Engineer: The target is a bacterial DUF922 domain-containing protein: MIKRFLVLSFVLILGFANAQDKIFWDKNRKLEWTDFQSGVKPNGSKTAATTFCGISYLLNSSTKKFTSKQVKIQSFFVPSKSWAHLEHKTDVILMHEQSHFDIAELFARRFRKLISDKNLDAKALQKYYERIYDDYKAYQQDYETVTNHGRIRDKQYEYSRKIDKEIEELSDFKI

The starting design is a 72-residue minibinder: MLLRISPSSPSSFAALVIKEKEVDKDGKGDRKITELMALFSRHYFLSDDDVDEEEVEEELEEFLEFVEEVLQ

This is the structural model for those sequences.
């Protein structure tokens, strides 16, 4: 009894500590500057902010063949690796960083759509994920280039609206 | 297992990571949980002329530390 209680408490503590490693995307939960929690930056850095985000999937299957029902795909943001300079914590810069995270959700939804009508094995799933990853990376690069790292305001607003529209068009593939 | 690291610009990094766990449950079946991560780090420069190579290298090191943490 005592051993079971101590083991359960240890698992709860570990789970609790890990629950703050990632913020999963939610339409009603926008990033705030308080979410940028990395404290390890040199003084005099020329970087205004860094957003650490990505896409992951978890496969839970007891069989070699499966469908999308066994695949949980999530977009995420990592507070402990994300930071911003105090003097650069503006609404426009925050929109730029939020759009980086929104792009991760867009491609999580594209991934869910891609596999939604497939019979899968682990090799096929990995191949689809690699294709999504390549397209995600290209989209993020285009976003940075077109907006000049968020410095061109009309391009920033235009691109952020484009991302929002593309996410909404994939509303059937939200979690 | 780290499949790829792709520096896409001085201000961004990406990695494709595959992490595989086997999970035994009470009962008679094995379950496999595979976690793949597309990791992306961006930073915002005030000007293109202000790109600092030392700062970029520091950001790359932090990104690689995160990738190593995921792989452990």
């Amino acid at each position: 009894m005592i051993k079971r209680f101590l083991v359960l408490s240890f698992v709860l503590i570990l789970g609790f500590a890990n629950a703050q490693d990632k913020i999963f995307w939610d339409k009603n939960r926008k990033l705030e500057w308080t979410d940028f929690q990395s404290g390890v930056k040199p003084n005099g850095s020329k970087t205004a902010a860094t957003t650490f985000c990505g896409i992951s999937y978890l496969l839970n299957s007891s069989t070699k063949k499966f469908t999308s029902k066994q695949v949980k795909i999530q977009s995420f943001f990592v507070p402990s690796k994300s930071w911003a300079h105090l003097e650069h914590k503006t609404d426009v810069i925050l929109m730029h960083e939020q759009s980086h995270f929104d792009i991760a959700e867009l491609f999580a939804r594209r991934f869910r759509k891609l596999i939604s009508d497939k019979n899968l094995d682990a090799k096929a799933l990995q191949k689809y994920y690699e294709r999504i990853y390549d397209d995600y990376k290209a989209y993020q690069q285009d976003y940075e280039t077109v907006t000049n790292h968020g410095r061109i305001r009309d391009k920033q607003y235009e691109y952020s609206r484009k991302i929002d529209k593309e996410i909404e068009e994939l509303s059937d593939f939200k979690i | 297992m780290l499949l790829r690291i792709s520096p896409s610009s001085p201000s961004s990094f990406a990695a494709l990571v595959i992490k595989e766990k086997e999970v035994d449950k009470d009962g008679k079946g094995d379950r496999k949980i595979t976690e793949l991560m597309a990791l992306f780090s961006r930073h915002y420069f005030l000007s293109d002329d202000d790109v600092d190579e030392e700062e970029v290298e520091e950001e790359l090191e932090e990104f690689l530390e995160f990738v190593e943490e995921v792989l452990q």

Where do they meet?

Analyst: The binder's third strand pairs backbone to backbone with the target's strand, from about A48 to S61. Its first two strands rest against the target helix bearing Y129 and Y133, and its helix covers target F52 and reaches K41 and K81. All structures and binding outcomes here are computational estimates, with no measurement behind them.

Engineer: Call the best design so far the incumbent, beginning with this one. What does K32S+E35W do to it?

Analyst: It is predicted to diminish binding. In the incumbent, binder K32 pairs with the backbone of target S61, and E35 lies against target L58. The mutant has no reliable modelled pose, so the cause is unclear.

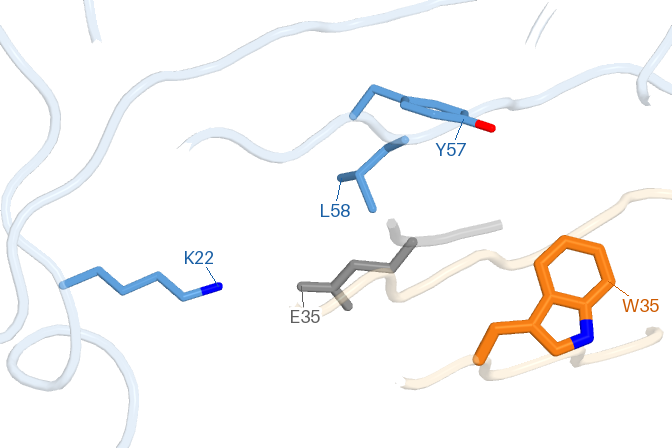
E35W is overlaid on the incumbent's pose, with the old side chain gray, the new one orange and target K22, Y57 and L58 blue. In every panel, a dashed line is a polar contact in that particular model; only those that persist from model to model count as bonds in the text.

Engineer: And T34I+H43T?

Analyst: That mutant is expected to be a weaker binder. Binder T34 makes a backbone hydrogen bond with target L59, while H43 rests on target T50. Both replacements generally suit strands, yet their placement here is uncertain.

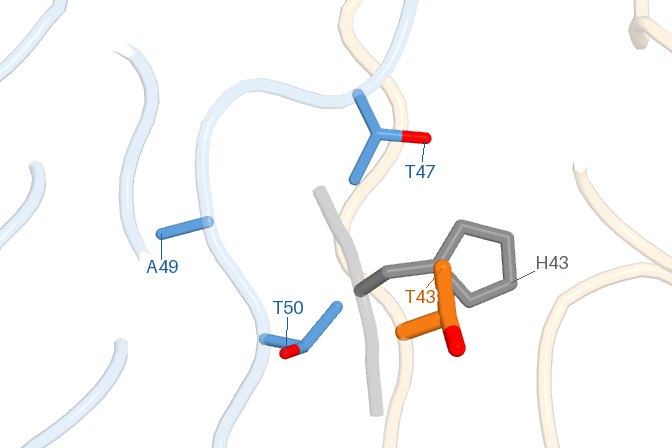
H43T is shown with target T47, A49 and T50.

Engineer: How about L16A+L46F?

Analyst: The pair is predicted to be damaging. Binder L16 nestles among target Y129, E130 and Y133, and L46 touches target H88. Alanine may cover the target helix too thinly, but there is no dependable pose to confirm it.

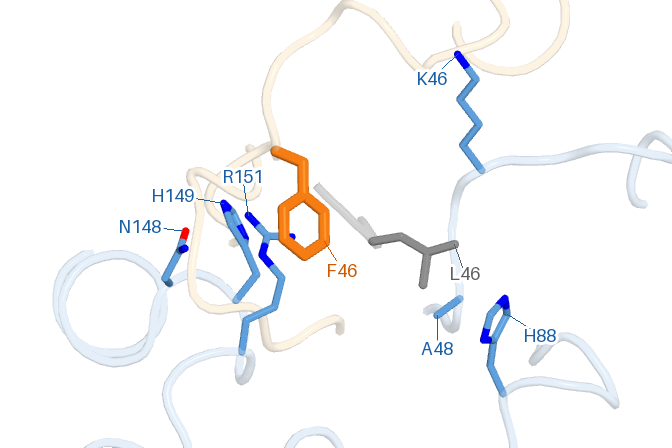
L46F is overlaid on the incumbent's pose near target H88, H149 and R151.

Engineer: What happens with R42K+E59W?

Analyst: Binding is predicted to diminish. Binder R42 forms a salt bridge with target E144, and binder E59 forms one with target K41. Lysine keeps its position's charge whereas tryptophan trades charge for bulk, though the new contacts are too uncertain to blame either.

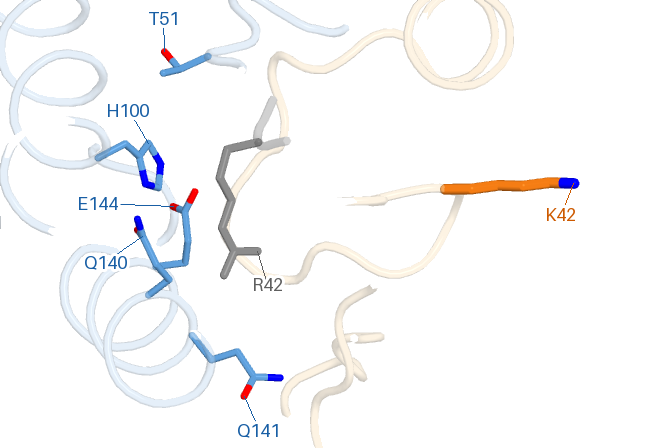
R42K is overlaid on the incumbent's pose near target T51, H100 and E144.

Engineer: And L46F+S47D, in the binder's loop?

Analyst: This is expected to give a weaker binder. L46 sits against target H88, and S47 only grazes target R151. Aspartate could in principle pair with that arginine, but no trustworthy arrangement emerges to show it.

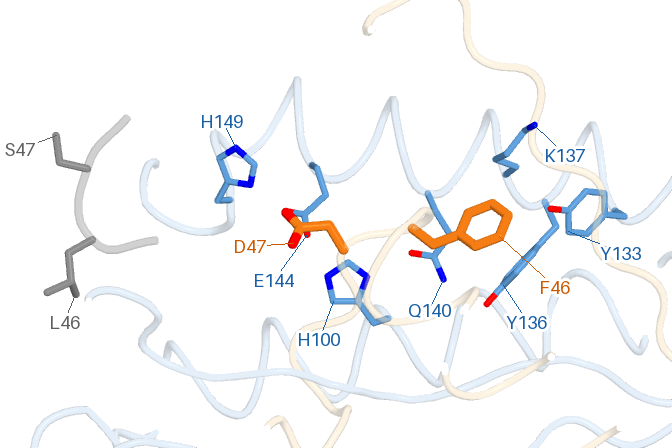
L46F+S47D is overlaid on the incumbent's pose, with target H100, Y136 and H149 among the residues drawn.

Engineer: What about L46Q+S47Q?

Analyst: It too is predicted to be damaging, and its pose is unresolved. Every mutant replacing binder L46 so far fares worse, which hints that leucine suits target H88, although each carries a second mutation.

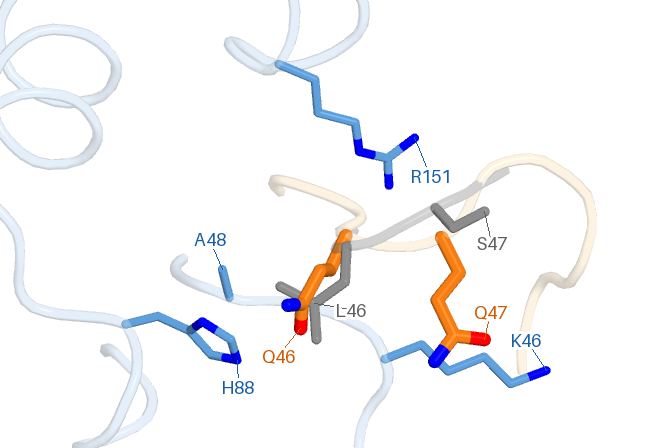
L46Q+S47Q is shown with target K46, A48, H88 and R151.

Engineer: How does L3W+I33W fare?

Analyst: It is predicted to diminish binding. Binder L3 just brushes target Q126 and E130, as I33 does target L58 and L59. Larger rings might reach further, but the mutant cannot be placed with confidence.

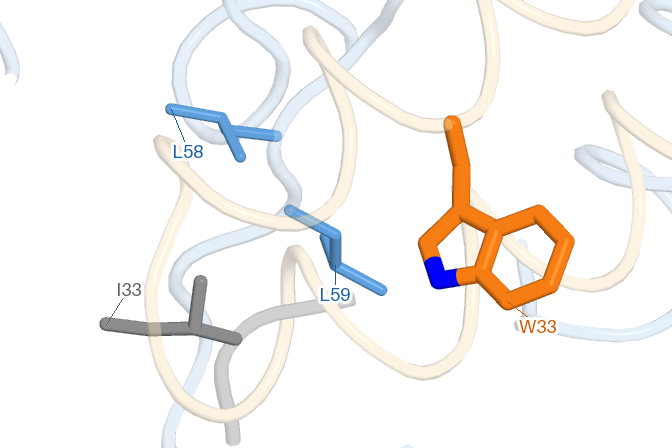
I33W is overlaid on the incumbent's pose beside target L58 and L59.

Engineer: And S8Q+Y44W?

Analyst: A weaker binder is expected, so the starting design remains the incumbent. Binder S8 touches target Q141. Y44 pairs with the backbone of target A48 and A49 and fits against I93, H149 and G150. Tryptophan may be too large there, though without a reliable pose that is conjecture.

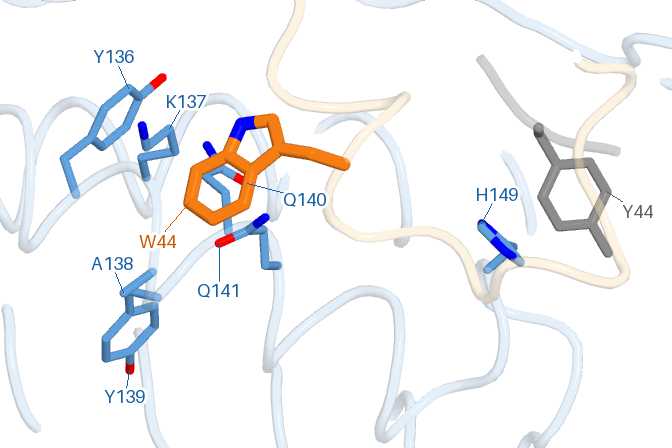
Y44W is overlaid on the incumbent's pose, with target Y136, Q140 and H149 among the residues drawn.

Engineer: What does L36A+E59N do?

Analyst: It is predicted to boost binding greatly and becomes the incumbent. Binder A36 keeps leucine's backbone pairing and packing with target Y57, and now lies against target Y129 instead of hydrogen bonding to it. Binder N59 exchanges the salt bridge to target K41 for hydrogen bonds with K41 and T47. Alanine's small side chain may let the strand settle beside the tyrosines, but the two mutations share the credit.

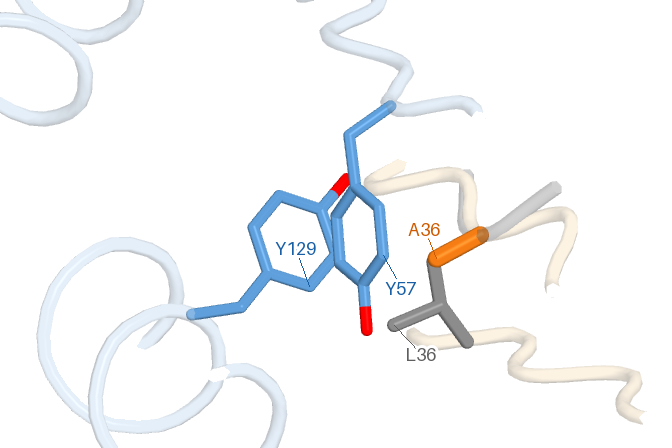
L36A is shown with target Y57 and Y129.

Engineer: From that incumbent, what about L2V+F45Y?

Analyst: It is predicted to be tolerated, with no gain to carry forward. Valine loosens binder L2's contact with target E130. Y45 loses phenylalanine's packing against target K46, but retains target T47 and the backbone hydrogen bond to R151. The added hydroxyl appears to offer little.

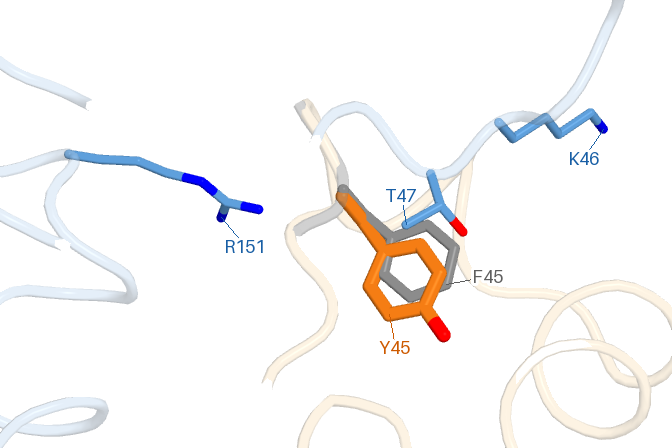
F45Y is shown with target K46, T47 and R151.

Engineer: And I33V+F63A?

Analyst: That is expected to be a far weaker binder. Oddly, binder V33 packs against target L58 and N60, and A63 against target F52, where the larger originals hardly make contact. Binder K32 does lose its backbone pairing with target S61 and its contact with A122, so the strand's end may shift. The contacts at the mutated positions don't explain the drop.

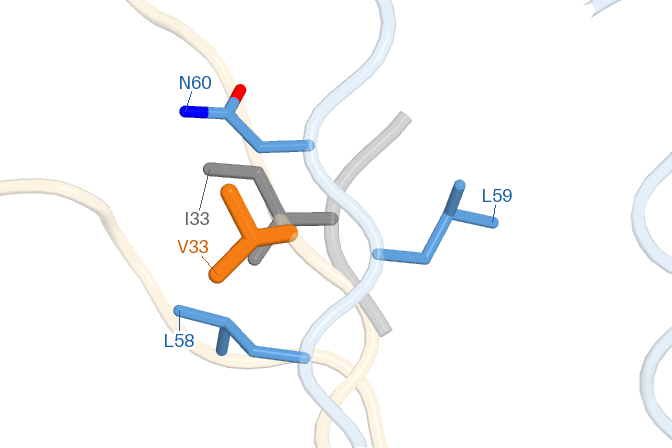
I33V is shown with target L58, L59 and N60.

Engineer: How about L2F+S47N?

Analyst: It is predicted to be severely damaging. In the incumbent, binder L2 leans on target E130 and S47 skims target R151. The mutant yields no credible pose, and such light contacts leave the size of the loss unexplained.

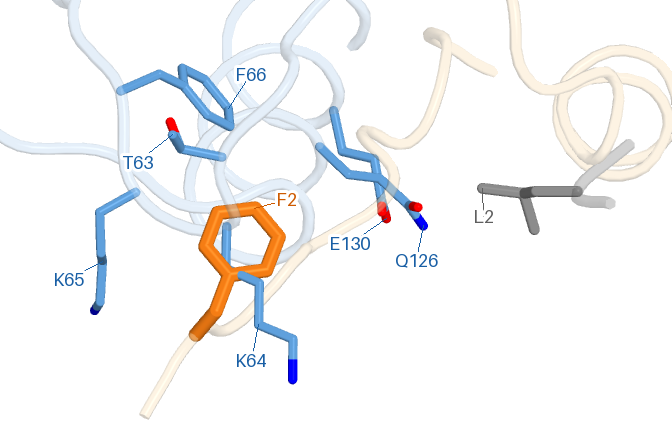
L2F is overlaid on the incumbent's pose, with target F66, Q126 and E130 among the residues drawn.

Engineer: What comes of L16W+R42G?

Analyst: Binding is predicted to stay about level, so the incumbent stands. Binder W16 covers target Y129, E130 and Y133 as leucine does. G42 keeps the backbone pairing with target T51 but gives up arginine's salt bridges to E97 and E144 and its contacts with H96, H100 and H149. Those interactions look dispensable, unless the tryptophan compensates.

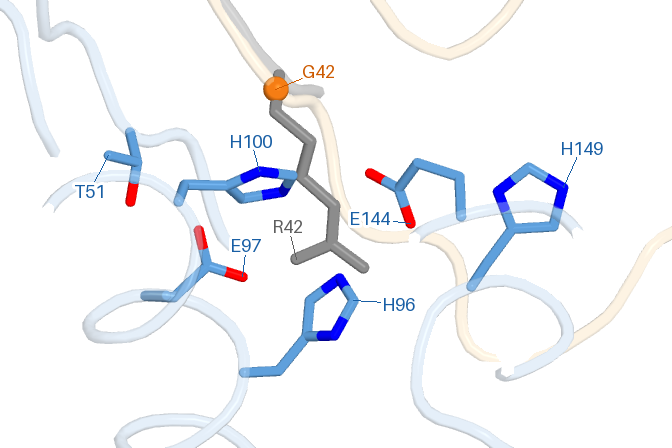
R42G is shown with target T51, E97, H100 and E144.

Engineer: And R42H+F66W?

Analyst: This pair is predicted to be advantageous, making it the new incumbent. Binder H42 still meets target T51 and H100, and in place of the salt bridges it packs against and hydrogen bonds to target Y136 and Q140. Binder W66 keeps phenylalanine's contacts with target F52, V78 and K81 and adds F76. A compact polar ring plausibly suits the first site and a broader ring the second, largely hydrophobic one, but their effects aren't separated.

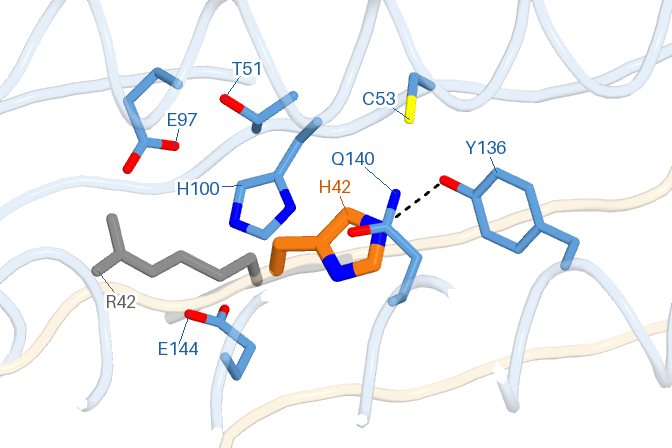
R42H is shown with target T51, H100, Y136 and Q140.

Engineer: What does F45Y+N59L do on that background?

Analyst: It is predicted to be tolerated and isn't adopted. Binder Y45 again holds target T47 and R151 while letting go of K46. Binder L59 loses asparagine's hydrogen bonds to target K41 and T47 and makes only glancing contacts. Those bonds therefore seem inessential, which suggests that the gain from L36A+E59N lies in the alanine or in removing the glutamate.

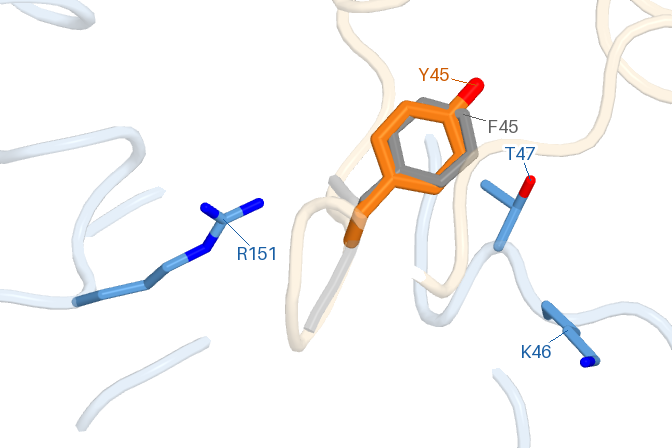
F45Y is shown beside target K46, T47 and R151.

Engineer: How does M37E+S41A fare?

Analyst: It is predicted to diminish binding sharply. Binder M37's backbone hydrogen bonds to target Y129, and S41 lies against target F52. A charge in the middle of the paired strand could be costly to bury, but the mutant's pose is uncertain and either mutation could be responsible.

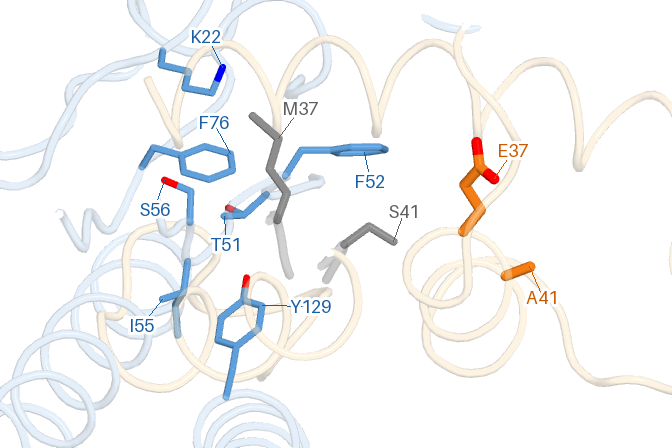
M37E+S41A is overlaid on the incumbent's pose near target F52, F76 and Y129.

Engineer: And R4Y+E62M?

Analyst: That mutant is expected to be a comparable binder, so the incumbent stays. Binder R4 packs against target Y133 and pairs with D134, but sits near the like-charged K137; Y4 instead touches and hydrogen bonds to target E130. Binder E62's salt bridge with target K41 and contacts with F52 and W83 give way to methionine packing against V40 and K41. The exchanges may roughly cancel.

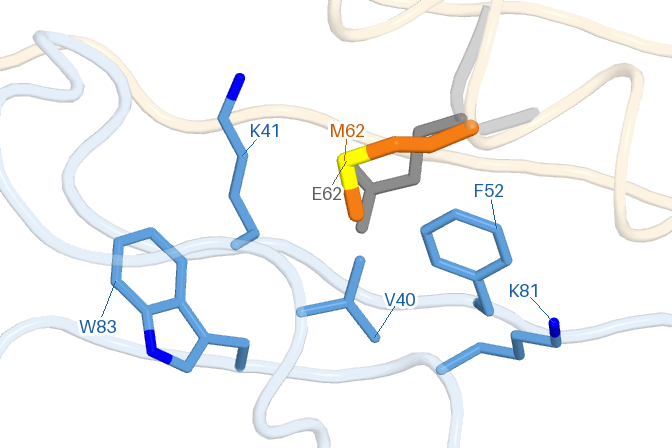
E62M is shown with target V40, K41, F52 and W83.

Engineer: Which design ranks highest overall?

Analyst: The one carrying L36A+E59N+R42H+F66W, expected to be a far stronger binder than the start: MLLRISPSSPSSFAALVIKEKEVDKDGKGDRKITEAMALFSHHYFLSDDDVDEEEVEENLEEFLEWVEEVLQ

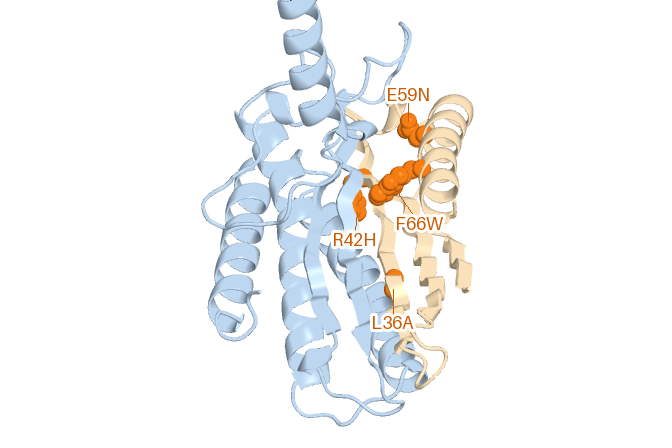
The final complex shows the target in pale blue and the binder in pale orange, with side chains that differ from the start as orange spheres.

Engineer: So what does this target want from a binder?

Analyst: The predictions favor a binder strand, spanning positions 32 to 44, that pairs along the target's own, with F40 against target C53 and Y136 and Y44 against target A48 and I93. They favor small alanine at binder position 36 together with neutral asparagine at 59, where leucine also appears acceptable. They also favor histidine at 42, by target Y136 and Q140, together with tryptophan at 66 over target F52, F76 and V78. Binder position 16 seems to suit a sizeable hydrophobic side chain, and 45 takes phenylalanine or tyrosine. The salt bridges from binder positions 4, 42, 59 and 62 look replaceable.

The predictions most strongly disfavor shrinking binder I33 and F63 together, M37E+S41A and L2F+S47N, so even lightly contacting positions deserve care. Mutants replacing binder L46 or enlarging Y44 also fare worse, though every losing mutant of the starting design lacks a reliable pose, which may reflect a fragile starting interface. Because all the mutations come in pairs, each preference for a single residue remains an inference.